Designing a nanobody against the toxin HigB-2

A histidine near the N terminus of the toxin HigB-2, able both to hydrogen-bond and to pack through its ring, marks the site studied here. Around it lie acidic helix residues and a stretch of leucines and isoleucines.

Target sequence: MLFIETHIFTEDVKELLNDDEYREFQQFMADNPDWGDVIQNTGGLRKIRWAARGKGKRGGVRVIYYHKVTESQIRLLLIYKKGVQDDLSEGDKRQLRALTEGW

Starting nanobody: QVQLVESGGGLVQPGGSLRLSCAASGFTSGLLTMYWVRQAPGKGPEWLSHMVTVLGLKKYTDSVKGRFTISRDNAKNTLYLQMNSLKPDDTAVYYCVAYVENPFGPYYWGQGTQVTVSS

In silico complex, binder last:
């Protein structure tokens, strides 16, 4: 399984997860690439709620990603904590679909 | 052509405020993140703040947190930096930067706008 990060994901993951927690997340995603819920009207993006082992509910993160099955790739777009934003707006979904066009 | 144009810089007294604008044009796809970066004389670039084009996600470096506010007007495709409680140490050229995710870069930089904080 190949992991491809957006630039902003690479920056933000360093502040939200330590190296061991991120490796745990990557292993979880490799074993469960379709665990995240499909986000309608985004061209197949998924949103997952995840927390490292030993973290409580408040230790969790949200990740927006794409599973490119034909290339065995997980493309990591965004990572953030709950409470920063609840849901994607319809405008957000249109922007994400335009971003992912041709993926 | 991709273009970023900053404006709103100038001379201001300590404690004052300025609002910087960055008009973005020519971006067709791949634009997920916009940044404000400053470069003071004799220093390297300092990445101050970014805003993701979806979800309203924002981040600030510690030196400006609480004093600077990043925002975006989607209708005008314009990024803003509201700068309050300005200090002489905020004197720098301020750049608007966009990162295009197809094929994961490159960075596009505006020409910058000078901000000078002095008595």
């Amino acid at each position: 399984m190949l992991f491809i990060e957006t630039h902003i994901f690479t920056e933000d993951v360093k502040e939200l997860l330590n190296d061991d927690e991120y490796r745990e997340f990557q292993q979880f995603m490799a074993d469960n690439p379709d665990w995240g819920d499909v986000i309608q009207n985004t061209g197949g993006l998924r949103k997952i709620r995840w927390a490292a082992r030993g973290k409580g509910k408040r230790g969790g993160v949200r990740v927006i990603y794409y599973h490119k099955v034909t290339e065995s790739q997980i493309r990591l777009l965004l990572i953030y904590k709950k409470g920063v934003q609840d849901d994607l707006s319809e405008g957000d979904k249109r922007q994400l679909r335009a971003l992912t066009e041709g993926w | 052509q991709v273009q970023l144009v900053e404006s709103g810089g100038g001379l201001v007294q300590p404690g004052g405020s300025l609002r910087l604008s960055c008009a973005a044009s020519g971006f067709t796809s791949g634009l997920l993140t916009m940044y404000w970066v400053r470069q003071a004389p004799g220093k390297g670039p300092e990445w101050l703040s970014h805003m993701v084009t979806v979800l309203g996600l924002k981040k600030y470096t510690d030196s400006v947190k609480g004093r600077f506010t990043i925002s975006r007007d989607n209708a005008k495709n314009t990024l803003y930096l509201q700068m309050n409680s300005l200090k002489p140490d905020d004197t720098a050229v301020y750049y608007c930067v966009a990162y295009v995710e197809n094929p994961f870069g490159p960075y596009y930089w505006g020409q910058g706008t000078q901000v000078t904080v002095s008595s």

All structures and outcomes are computed, with each effect judged by comparing predicted interfaces rather than by experiment. Residues are numbered sequentially along each chain, without an antibody numbering scheme. Substitutions are always in the binder, and each mutant is built on and compared with the incumbent, the best design so far.

1. Problem: What does S29L, in CDR1, do to the starting design? Solution: The mutant is a better predicted binder and becomes the incumbent. Serine only grazes target A98, whereas leucine packs against target Q95 and A98. The loop also rearranges: binder L32 leaves target T6, I8 and L99, binder L31 settles on target T6 and L78, and binder V52 reaches target I8. The gain may reflect this repacking as well as the larger nonpolar side chain.

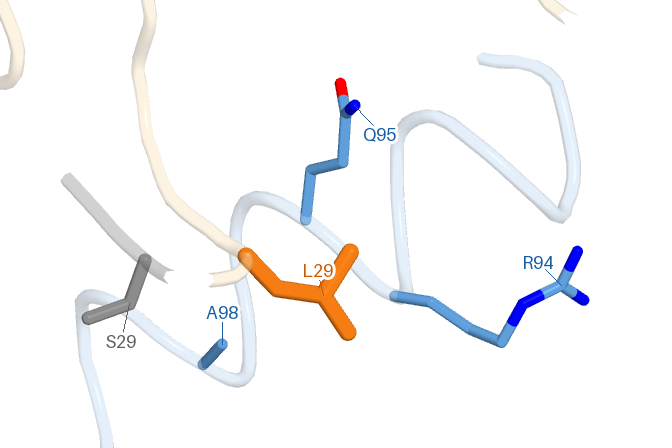
S29L near target R94, Q95 and A98, with the old binder laid onto the new pose, the old side chain gray, the new one orange and target residues blue. Here and below, any dashes link polar atoms that lie close in one sampled model; a bond that most other predictions lack is treated as absent in the text.

2. Problem: How does T53N, in CDR2, fare? Solution: The predicted effect is positive, and N53 is carried forward. Both threonine and asparagine merely brush target D92 and Q95, so direct contacts do not explain the gain. Binder Y35 newly packs on target E11, which suggests an indirect adjustment of the fit.

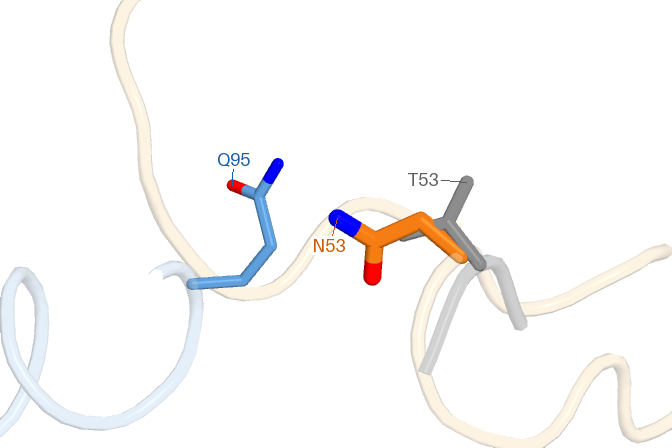
T53N beside target Q95.

3. Problem: What follows from K59T, in CDR2? Solution: Predicted binding is essentially unchanged, and the incumbent stays. Lysine packs on target E15 and forms a salt bridge with it, while threonine only skims target D12. The bridge seems to add little, as is common when water competes for charged groups.

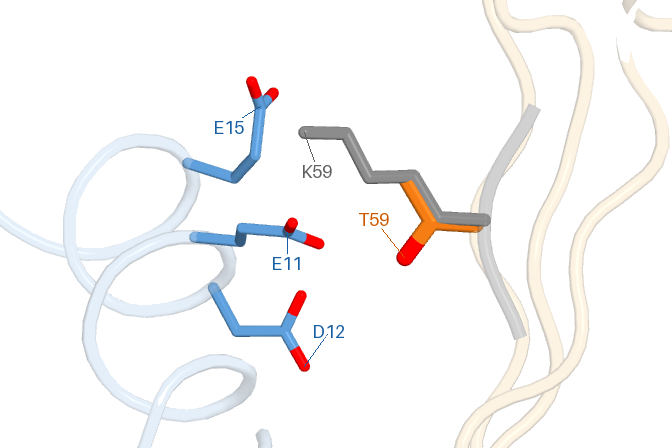
K59T with target E11, D12 and E15.

4. Problem: What is the effect of E101W, in CDR3? Solution: The calculation strongly disfavors it. Glutamate packs on target T6 and H7 and hydrogen-bonds to the backbone of H7 and I8. Tryptophan packs on target T6, L99 and W103 but cannot accept those bonds, and binder Y35 loses its hold on target E11. Nonpolar contact appears a poor trade for this polar anchor.

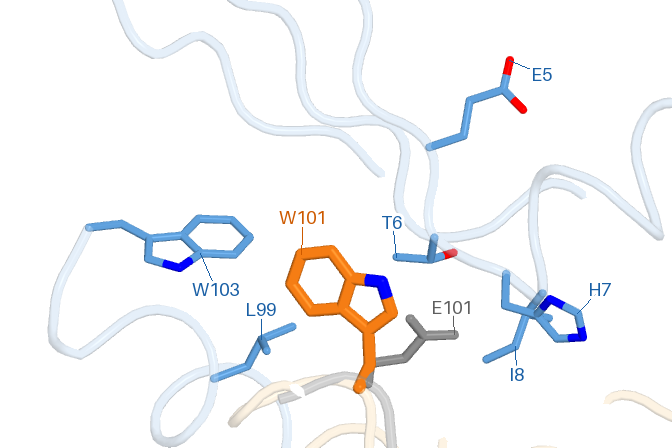
E101W among target T6, H7, I8, L99 and W103.

5. Problem: How does V54F, in CDR2, compare? Solution: This is a much poorer predicted binder. Valine sits against target L78, D92 and L96, while phenylalanine keeps the latter two and exchanges L78 for Q95. Binder G30 loses its backbone hydrogen bond to target Q95, and binder L31 leaves target T6 and L99. The ring probably crowds the space and displaces CDR1.

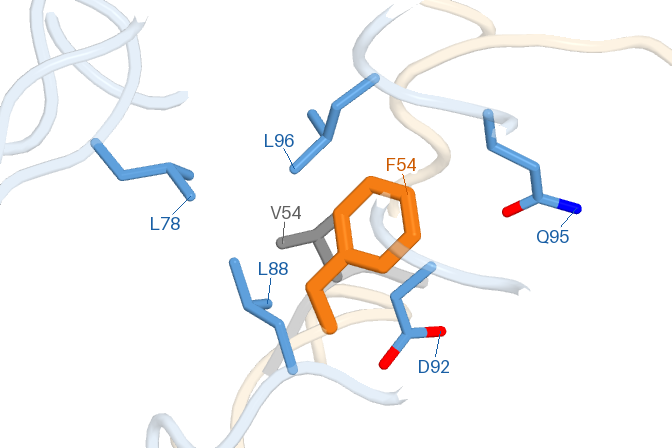
V54F with target L78, D92, Q95 and L96.

6. Problem: What does N102H do in CDR3? Solution: The calculation is about neutral, so N102 remains. Asparagine rests on target L99, whereas histidine makes no lasting contact. That packing apparently contributes little.

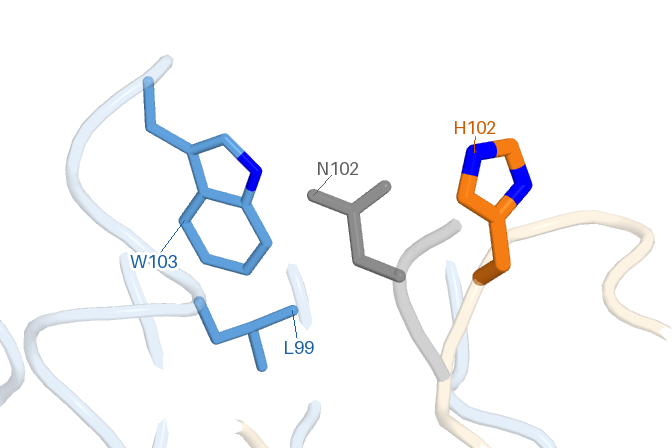
N102H near target L99 and W103.

7. Problem: What happens with G30S/L55F, spanning CDR1 and CDR2? Solution: The predicted effect is strongly negative. Serine loses glycine's backbone hydrogen bond to target Q95. Phenylalanine keeps leucine's packing on target Y80 and L88 and adds L78, but loses the backbone bond to target D92. Binder L31 also comes off target T6 and L78. Either substitution, or both, could be responsible.

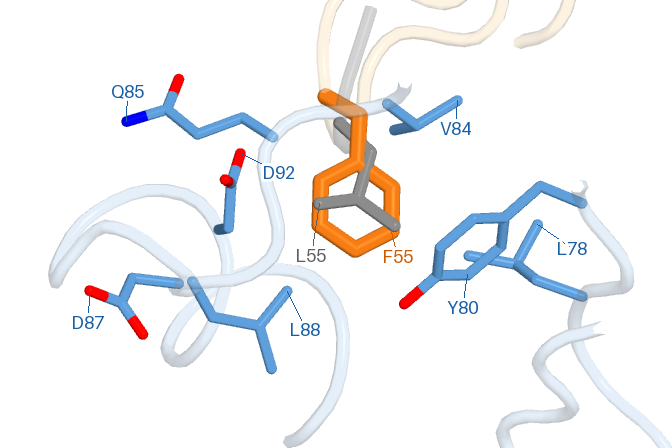
L55F with target L78, Y80, L88 and D92.

8. Problem: How does T33V, in CDR1, turn out? Solution: The mutant is a poorer predicted binder. Valine packs on target I8, which threonine hardly reaches here, but binder L31 loses target T6 and binder Y35 loses its hydrogen bond to target H7. Since the side chains are similar in shape, the hydroxyl may help position its neighbors.

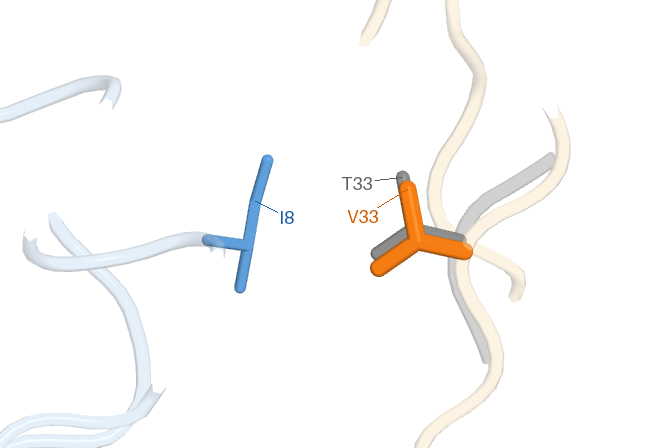
T33V beside target I8.

9. Problem: What does G30Q do in CDR1? Solution: It is disfavored by the calculation. Glycine's backbone hydrogen bond to target Q95 disappears, and glutamine makes only glancing contact there. Binder N53 picks up a bond to Q95, but binder L31 leaves target T6 and L78. Glycine's small size or backbone freedom may be what lets this loop seat properly.

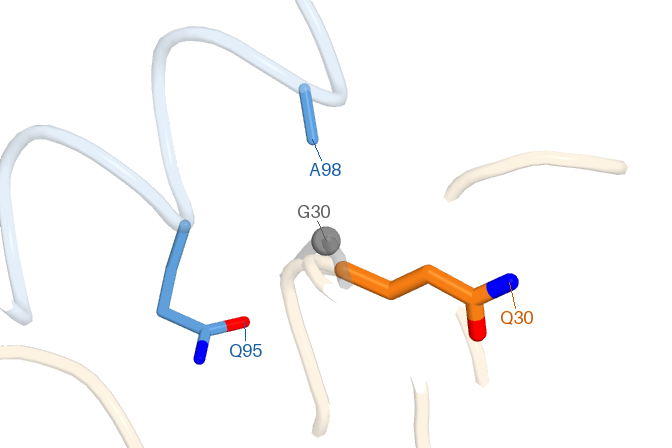
G30Q near target Q95 and A98.

10. Problem: What comes of Y99F/F104P, both in CDR3? Solution: The pair gives a better predicted binder, which becomes the incumbent. Phenylalanine at binder position 99 packs on target H7 just as tyrosine does, and neither residue at 104 holds a steady contact. Binder Y35 even loses its hydrogen bond to H7, so the contacts do not explain the gain. Proline might stiffen the loop, but neither substitution can be credited alone.

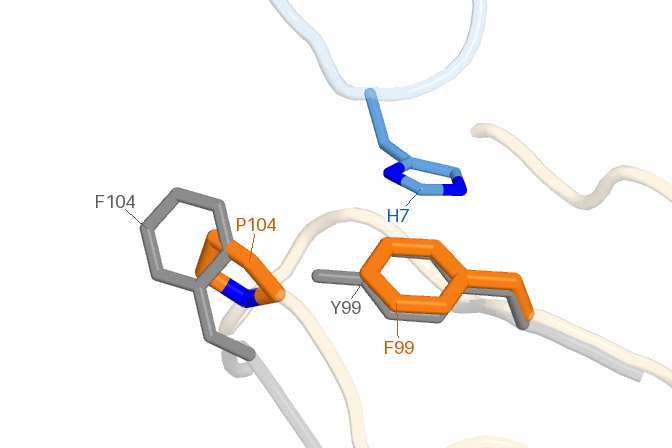
Y99F/F104P with target H7.

11. Problem: How does H50F/L55M, in CDR2, compare? Solution: The predicted effect is negative. Phenylalanine keeps histidine's packing on target I8 but cannot make its hydrogen bond to target D12. Methionine preserves leucine's contacts and adds target D86, while binder V54 shifts from target L78 to Q95 and binder T33 leaves target I8. The lost bond and the altered packing are both plausible causes.

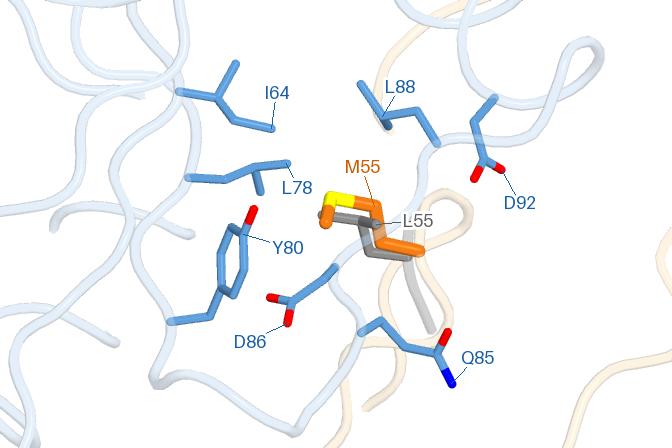
L55M with target Y80, D86, L88 and D92.

12. Problem: What is the result of L55G, in CDR2? Solution: Glycine makes a poorer predicted binder. The backbone hydrogen bond to target D92 survives, but packing on target Y80 and L88 goes, and binder V54 loses target L78. A new bond from binder Y107 to target E11 does not compensate, suggesting that leucine's nonpolar packing matters.

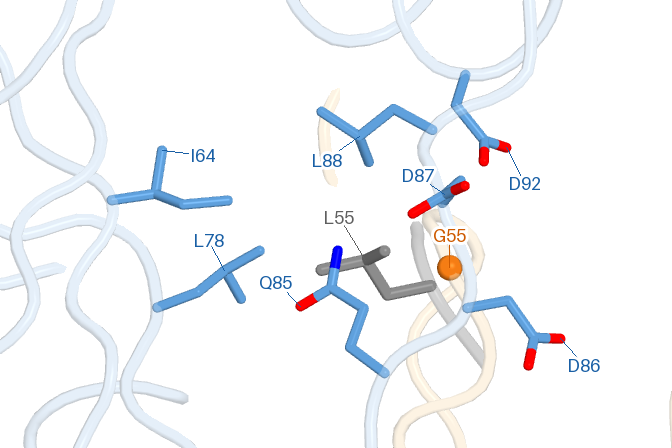
L55G near target L78, L88 and D92.

13. Problem: What does E101S do in CDR3? Solution: The calculation disfavors it. Serine scarcely contacts target T6 and H7 and loses the bonds to the backbone of H7 and I8, although binder L29 gains packing on target A98. Polarity alone seems insufficient without glutamate's reach and carboxylate.

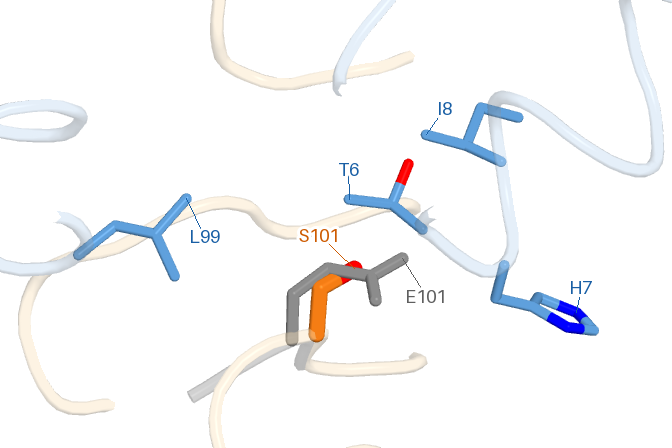
E101S with target T6, H7 and I8.

14. Problem: How does L55I, in CDR2, fare? Solution: The predicted effect is negative. Isoleucine keeps leucine's contacts with target Y80, L88 and D92 and adds L78 and Q85, yet binder V54 and L57 both lose target L78. Branching nearer the backbone may disturb how these neighbors share that surface.

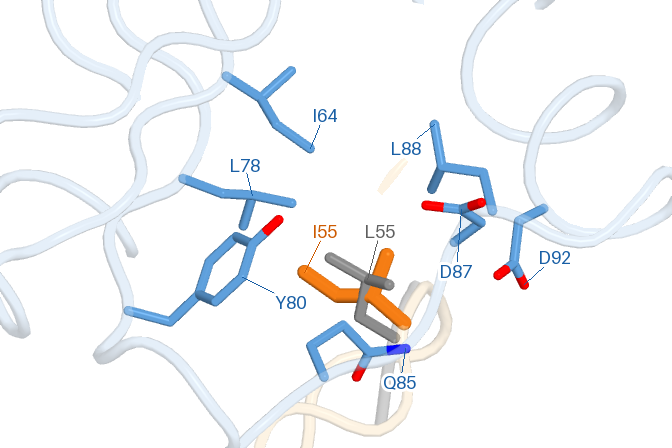
L55I with target L78, Y80, Q85, L88 and D92.

15. Problem: What does E101W do now that CDR3 carries F99 and P104? Solution: It again yields a much poorer predicted binder. Tryptophan packs on target T6, H7 and L99, but the bonds to the target backbone vanish. Binder L31, T33 and Y35 also lose packing on target L78, I8 and E11, respectively. The larger penalty than with serine suggests that bulk adds disruption to the loss of the anchor.

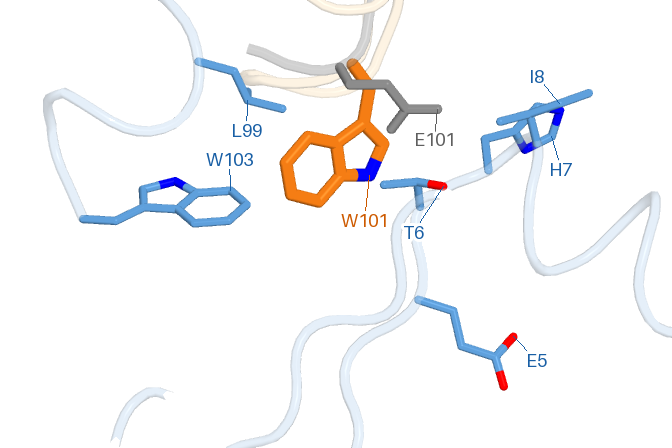
E101W with target T6, H7, I8 and L99.

16. Problem: What is the effect of L55W, in CDR2? Solution: The calculation strongly disfavors this mutant. Tryptophan spreads over target I64, L78, Y80, D86 and L88 and hydrogen-bonds to the D86 backbone. However, leucine's backbone bond to target D92 is lost, and binder V54 leaves target L78. The large ring probably forces the loop out of position despite its wider contact.

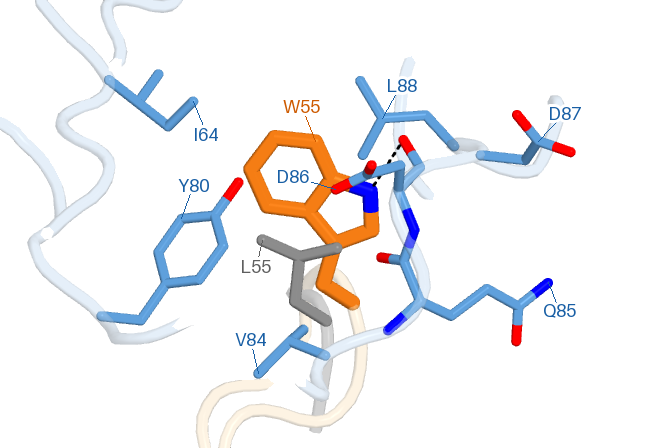
L55W among target I64, Y80, D86 and L88.

17. Problem: What follows from L29E/G30E, in CDR1? Solution: The mutant is a poorer predicted binder. E29 trades leucine's packing on target Q95 for packing and a salt bridge with target R94. E30 keeps the backbone bond to Q95, and binder N53 adds another. Binder L31, however, loses target L78 and L99, and binder T33 loses target I8. The polar gains seem not to repay the lost packing, though the two substitutions cannot be separated.

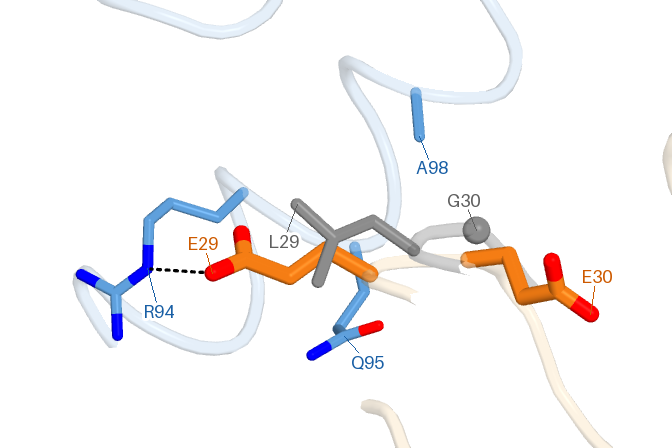
L29E/G30E with target R94, Q95 and A98.

The best design is mutant 10, carrying S29L/T53N/Y99F/F104P. It is a far better predicted binder than the starting nanobody, and its interface is modelled with confidence.

Final sequence: QVQLVESGGGLVQPGGSLRLSCAASGFTLGLLTMYWVRQAPGKGPEWLSHMVNVLGLKKYTDSVKGRFTISRDNAKNTLYLQMNSLKPDDTAVYYCVAFVENPPGPYYWGQGTQVTVSS

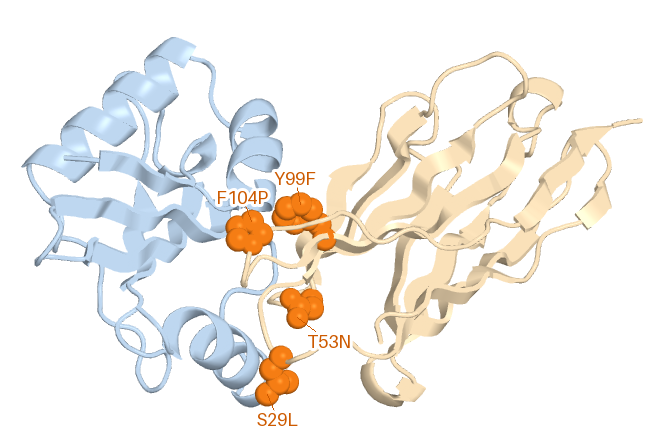
The final complex, with the target pale blue, the binder pale orange and side chains that differ from the start as orange spheres.

For this target, the predictions favor a polar anchor beside closely fitted nonpolar packing. The anchor is binder E101, whose carboxylate reaches the backbone of target H7 and I8. Around it, aromatic residues at binder 99 and 107 meet target H7, while binder Y35 and H50 hydrogen-bond to target E11 and D12.

On the nonpolar surface, the predictions favor a compact valine at binder 54 against target L78 and L96, and leucine at 55 on target Y80 and L88, with its backbone bonded to D92. In CDR1 they favor leucine at 29 against target Q95, glycine at 30 and threonine at 33, with binder L31 lying across target T6, L78 and L99. N53 and the F99/P104 pair are also favored, for reasons the contacts leave open, while binder 59 and 102 tolerate the changes tried.

The calculations argue against large aromatics at binder 54, 55 and 101, against shortening 55 or 101, and against replacing G30. Above all, they warn against judging a side chain by its own new contacts, since disfavored mutants often gain some while their neighbors lose their packing.